Designing a minibinder against diguanylate cyclase

The target is a diguanylate cyclase, an enzyme that makes the bacterial messenger cyclic di-GMP; the sequence used may be just one domain.

Target sequence: MPRDIDALTQLYTAAYIEEDLADEMSRARRFGRDLGLLLLEPIIPDTLRLDMNYPVLKRLAQTCRHCTRQVDDGVRLANQILLVLPETSAEGIETIAGKIANSFEECTFTHSNTGQTFVGRFHDARVVFPNEIEDAHQLVDMLKAQLNQSKNASKG

Starting binder, 64 residues: GPAGDVSPAEKRRMHAALRRHLKAPGYSAKKAMDAFRAQFNIPFYSEEDFRLWAQNLEDYFARQ

Predicted complex (target, then binder):
């Protein structure tokens, strides 16, 4: 049964975590198959974020949908996109992230009031589902923590 | 964002309004969102979208 769809991105809403991610985790564990997870956050100049977050996130969501398979699920989490990638190894996640990055870099965003421009880029966190994690929210929190560490390192 | 590209003066009006809601006893994101929809004609999709936008507005002025 389809879950709630986010109107901005046309991806699943955060309800997916409680209702569908746990099922994907259980399936991966039961069959001994990899489950790839990729969390993306668009990079927007700080002074432009208030005005530009919606169009940038919408475009990133479109790029993700074009770069993933029918079996892959996209989930909007505030200003982030989680990609849930069944039967996908660490190398597979790297390939998908690279495809998304190459496609999103073709986008140039213009802030109309200032004329400032920036190219489509994102921070990301990548995990193959570790067997020891039982709770879907714990898994997502681990990805968010990893993303935040990546953001801080790139600012350093 | 959901308000589009707005002038710095309008951003200041929005920020002042947000701070009044945050300081009020019994703050409710739903009530603040509904008030912002009415006062500023901003088409928020959800309370989550309003919370994100409000955080971005606070961050914008924190960097000034």

The site includes the target's helical stretch from Arg49 to Pro55, strand residues Arg76 and His111, and loop residues such as Asp6, Ala78, Asn79, Ser112 and Asn113. Every structure here is computed, and every binding outcome is inferred from those structures rather than measured. Each round makes one or more swaps in the binder and compares the result with the working design, the best so far.

1. Is predicted binding lower or higher after Asp5Asn, Glu48Leu and Asp49Leu? Lower, so the starting binder remains the working design. Its Asp5 hydrogen-bonds to target Ser112, its Glu48 to the backbone of target Ala78, and its Asp49 to target Tyr54 while forming a salt bridge with Arg76. With these acids gone, the variant cannot be placed reliably, and no single swap can be blamed.

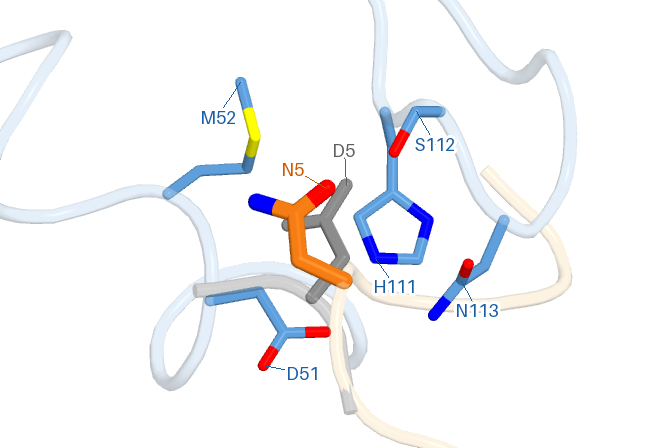
Asp5Asn overlaid on the earlier pose near target Asp51, Ser112 and Asn113, with the old side chain gray, the new one orange and target residues blue. The close-ups each come from a single predicted structure, whose polar contacts are dashed; the description keeps to bonds found in a majority of the models.

2. Is there any predicted binding benefit from Asp5Glu? Yes, and it joins the working design. In the binder's opening loop, Asp5 hydrogen-bonds only to target Ser112. Glu5 bonds to the Ser112 backbone and to both backbone and side chain of Asn113, and rests against Asp51 and His111. Binder Val6 also gains a backbone hydrogen bond to target Asp51. The extra reach probably helps, despite the like charge of Asp51 nearby.

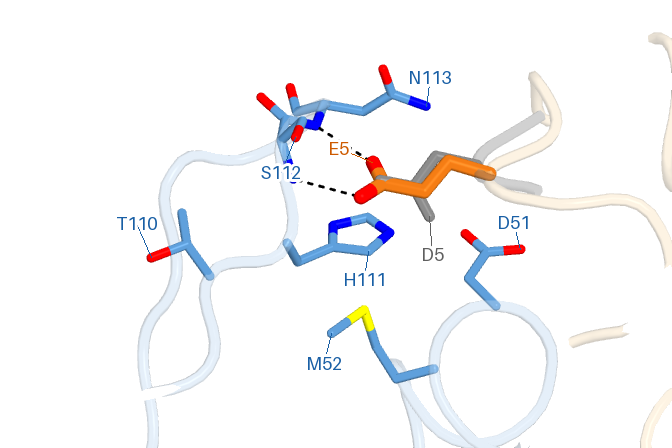
Asp5Glu beside target Asp51, His111, Ser112 and Asn113.

3. Is the binder expected to bind better with Glu5Lys, Tyr45His and Asp49Tyr? No, far worse, and the swaps are dropped. They reverse the charge at binder position 5, shrink a ring that lies against target Ala7, Leu8 and Tyr54, and remove the acid paired with target Arg76. No trustworthy complex emerges, so their effects cannot be separated.

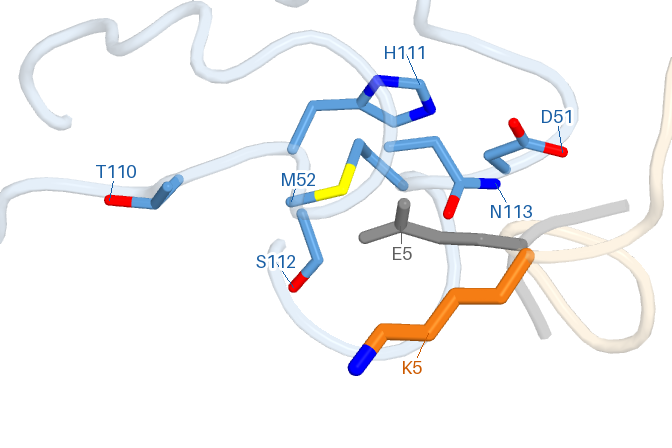
Glu5Lys overlaid on the earlier pose near target Asp51, His111, Ser112 and Asn113.

4. Going by predicted binding, should we keep or toss Leu52Val and Asn56Phe? Keep; modelled binding improves. Both sit in the binder's third helix. Phe56 retains the contacts of Asn56 with target Arg49 and Leu50 and adds Asn53 and Asn79, while the smaller Val52 holds Asn79 but leaves Ala78. Binder Gly1 loses its backbone bonds to target Leu50 and Asp51. The ring's broader coverage may explain the gain, but neither swap is tested alone.

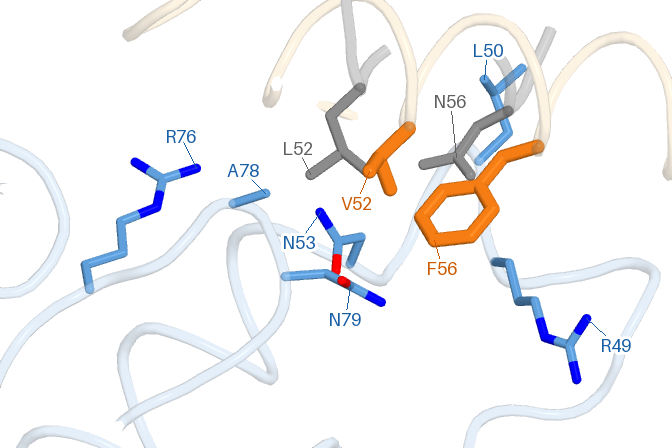
Asn56Phe and Leu52Val with target Arg49, Leu50, Asn53, Ala78 and Asn79.

5. Does Glu5Leu leave predicted binding lower or higher? Much lower, so Glu5 stays. Leucine touches only target Asp51, giving up the glutamate's hydrogen bonds to Ser112 and Asn113, and binder Val6 loses its bond to Asp51. Those polar links seem to be worth more than relief from charge repulsion.

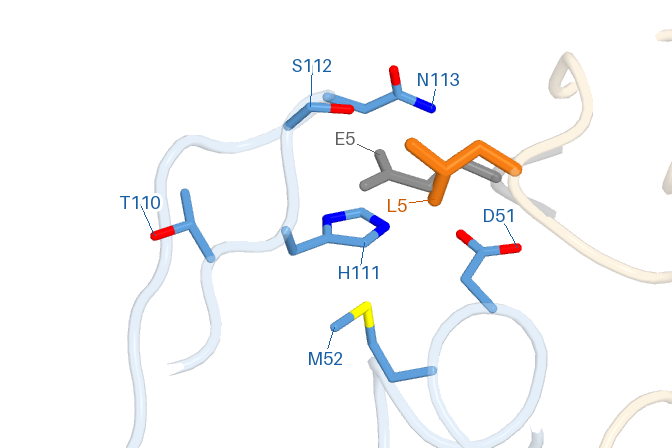
Glu5Leu beside target Asp51, His111, Ser112 and Asn113.

6. Does the model show any binding benefit from Phe56Tyr? None; it is a liability, and Phe56 stays. Tyrosine still lies against target Arg49, Leu50 and Asn53 and trades packing on Asn79 for a hydrogen bond, while binder Gly1 regains its backbone bonds. These contacts do not explain the decline, though partly burying a hydroxyl may carry a cost.

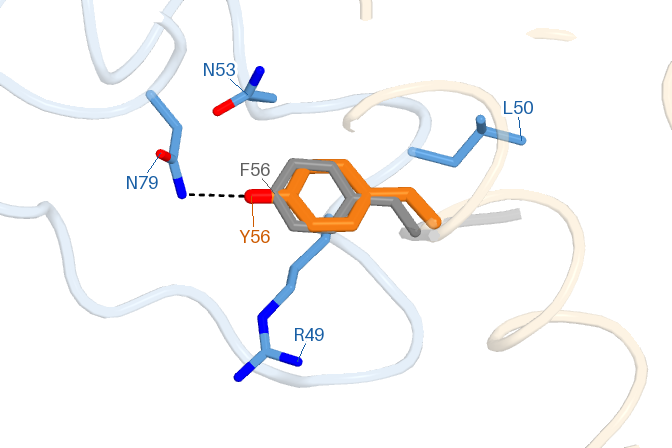
Phe56Tyr among target Arg49, Leu50, Asn53 and Asn79.

7. Is the binder predicted to bind better with Tyr45Gln? Yes, better, and the working design takes it on. From a binder loop, Tyr45 presses against target Ala7, Leu8 and Arg76, whereas Gln45 only grazes Asp6, Thr13, Ala14 and Arg76. Such light contact does not account for the gain, but a flexible amide may suit these largely polar neighbors.

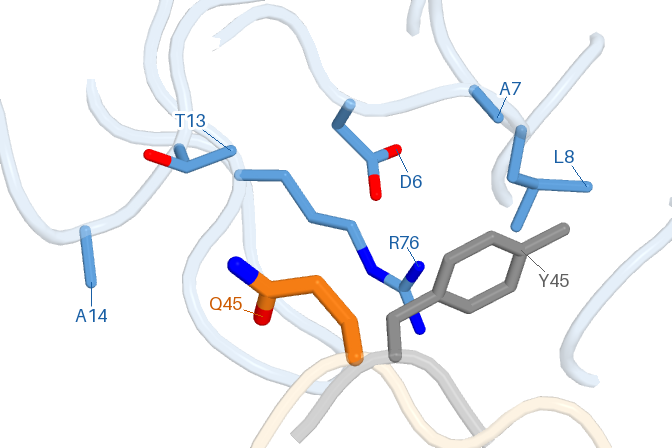
Tyr45Gln near target Asp6, Ala7, Leu8, Thr13, Ala14 and Arg76.

8. For computed binding, is Leu57Tyr one to keep or toss? Toss; it is expected to weaken binding sharply. Both side chains reach from the binder's third helix to target Leu50, although binder Arg63 loses touch with target Thr47. The contacts say little about so large a drop; perhaps the bulkier, more polar ring fits poorly here.

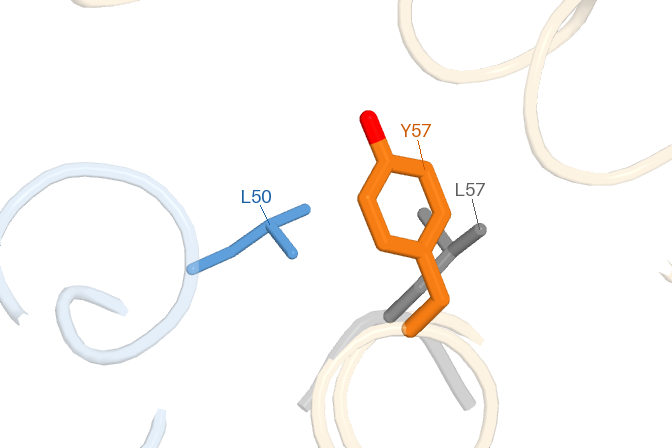
Leu57Tyr beside target Leu50.

9. Is modelled binding lower or higher after Asp49Ala and Val52Leu? Far lower, and neither is kept. Binder Asp49 links to target Tyr54 and Arg76, and Val52 lies against Ala78 and Asn79; the variant has no dependable placement. Earlier designs dock with Leu52, so the missing acid is the likelier cause, although the swaps are not separated.

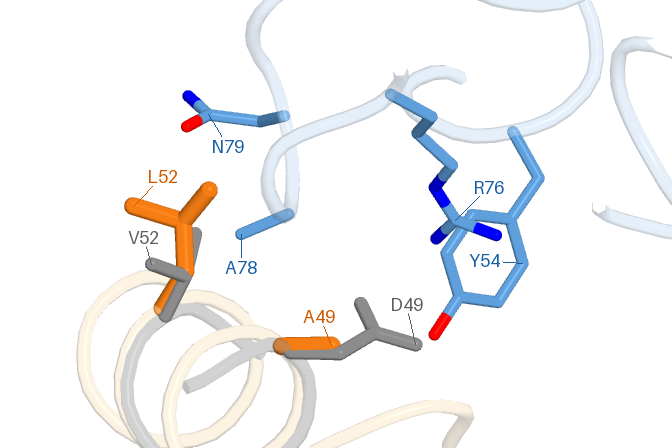
Asp49Ala and Val52Leu overlaid on the earlier pose near target Tyr54, Arg76, Ala78 and Asn79.

10. Is any binding benefit expected from Lys11Ser? No, it is a setback, and Lys11 stays. From the binder's first helix, lysine lies against target Leu50 and forms a salt bridge with Asp51. Serine, presumably too short, makes no lasting contact, and binder Glu5 loses a hydrogen bond to target His111.

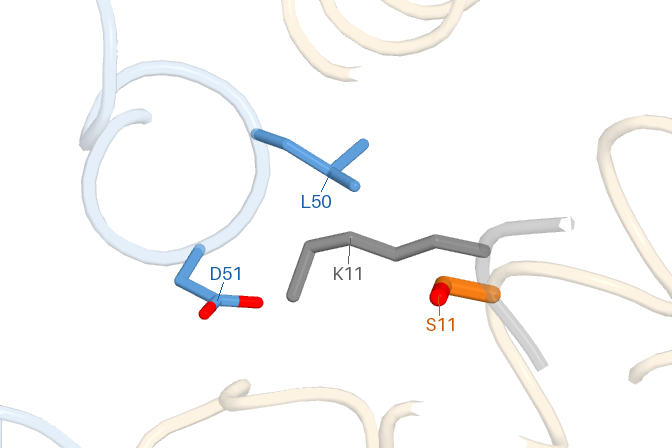
Lys11Ser near target Leu50 and Asp51.

11. Does the modelled binder hold the target better with Glu5Phe? No, worse, so the swap is dropped. The ring rests against target His111 and Asn113 but cannot replace the glutamate's hydrogen bonds to those residues and Ser112. Binder Arg63 also leaves target Thr47. As with leucine, nonpolar contact appears a poor substitute here.

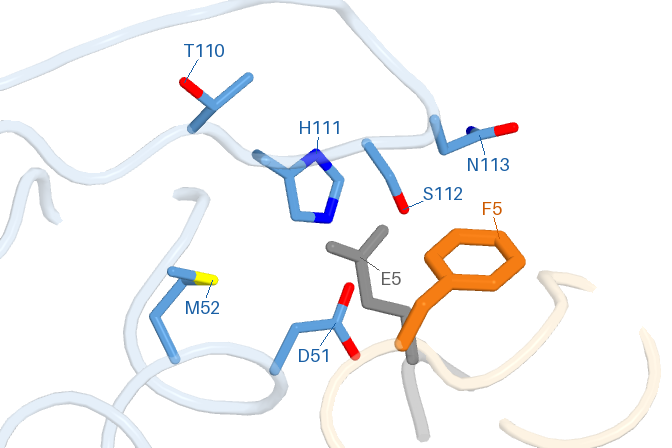
Glu5Phe beside target Asp51, His111, Ser112 and Asn113.

12. On predicted binding, do we keep or toss Pro2Ala, Ile42Asn and Asp49Ala? Toss; computed binding falls steeply. In the binder's loops, Pro2 has no regular target partner and Ile42 only brushes target Tyr54, whereas Asp49 bonds to Tyr54 and Arg76. The model cannot settle on a position for the variant. Suspicion again falls on losing the acid, though the other swaps could contribute.

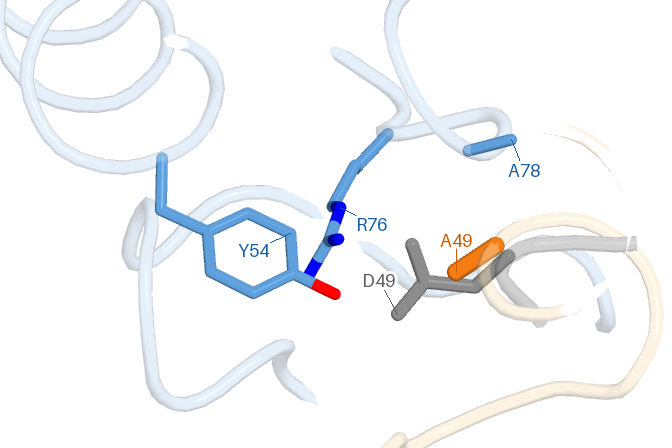
Asp49Ala overlaid on the earlier pose near target Tyr54, Arg76 and Ala78.

13. Is expected binding lower or higher after Lys11Arg? Lower, so lysine remains. Arginine preserves both the packing against target Leu50 and the salt bridge with Asp51, while binder Arg63 loses contact with target Thr47. The local contacts offer no explanation, but positive charge alone does not seem to be enough.

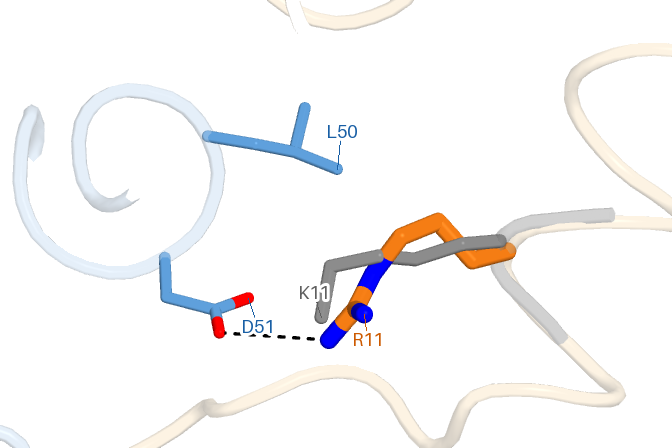
Lys11Arg beside target Leu50 and Asp51.

14. Is there any computed binding benefit from Ala38Val, Glu48Asp and Phe61Ala? Yes, and all three enter the working design. Binder positions 38 and 61, in the second and third helices, make no sustained target contact before or after. Glu48 lies against target Ala78 and forms a salt bridge with Lys144, whereas Asp48 merely skims Ala78. The contacts leave the gain unexplained, and no one swap can take credit.

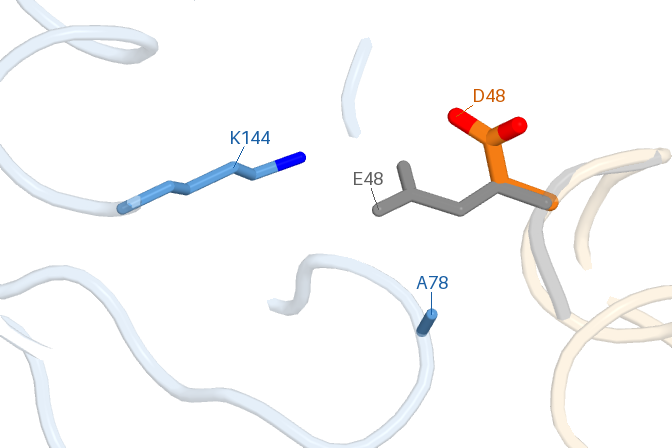
Glu48Asp near target Ala78 and Lys144.

15. Is the binder predicted to bind better with Glu10Thr? No, about the same, and Glu10 stays. Neither side chain at this position in the binder's first helix engages the target consistently, which probably explains the indifference.

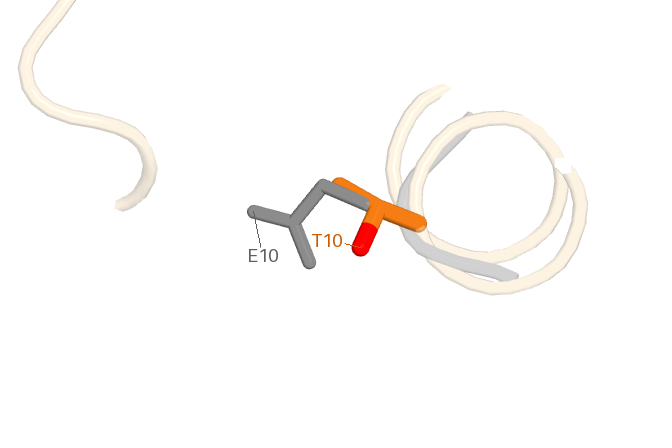
Glu10Thr, with no target residue close enough to be drawn.

16. Judging by modelled binding, should we keep or toss Asp49Glu? Toss; predicted binding worsens. Like aspartate, glutamate packs against and hydrogen-bonds to target Tyr54 and pairs with Arg76. The contacts do not reveal the cause, though the longer chain may hold the same links less comfortably.

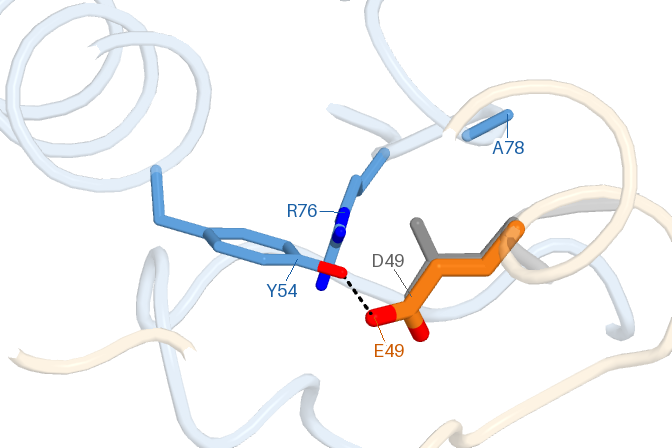
Asp49Glu near target Tyr54, Arg76 and Ala78.

The best design overall comes from round 14 and carries Asp5Glu, Ala38Val, Tyr45Gln, Glu48Asp, Leu52Val, Asn56Phe and Phe61Ala. It is predicted to bind far better than the starting binder, and its interface is modelled with confidence.

Final binder sequence: GPAGEVSPAEKRRMHAALRRHLKAPGYSAKKAMDAFRVQFNIPFQSEDDFRVWAQFLEDYAARQ

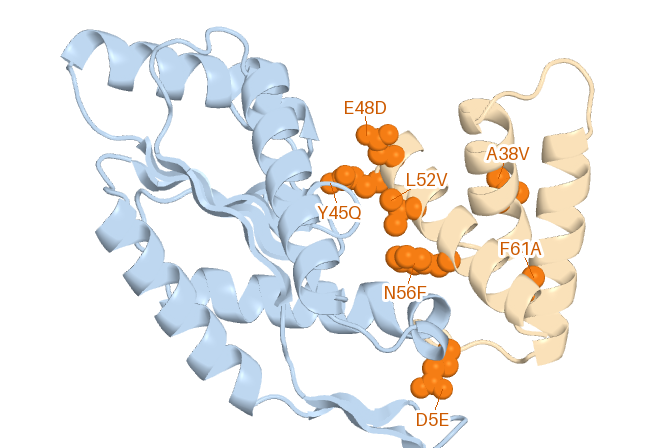
The whole final complex, with the target pale blue, the binder pale orange and side chains that differ from the start as orange spheres.

The predictions favor a binder with well-placed polar anchors around a nonpolar patch. Binder position 5 does best with glutamate, hydrogen-bonding to target His111, Ser112 and Asn113. Position 11 prefers lysine, paired with target Asp51, and position 49 prefers aspartate, joining target Tyr54 and Arg76. At position 45, glutamine outdoes tyrosine, and in the final model it hydrogen-bonds to target Asp6 and the Arg76 backbone.

Target Leu50 is covered by binder Trp53, Phe56 and Leu57, with Val52 alongside against target Asn79. The models favor phenylalanine at 56 and leucine at 57 over tyrosine at either; Trp53 is never varied.

The predictions argue against nonpolar residues at binder position 5, serine or arginine at 11, and glutamate at 49. Every variant without an acid at 49 also loses its reliable placement, though each carries other swaps. Keeping the charge is no guarantee: lengthening the acid is predicted to help binding at position 5 and to hurt it at 49.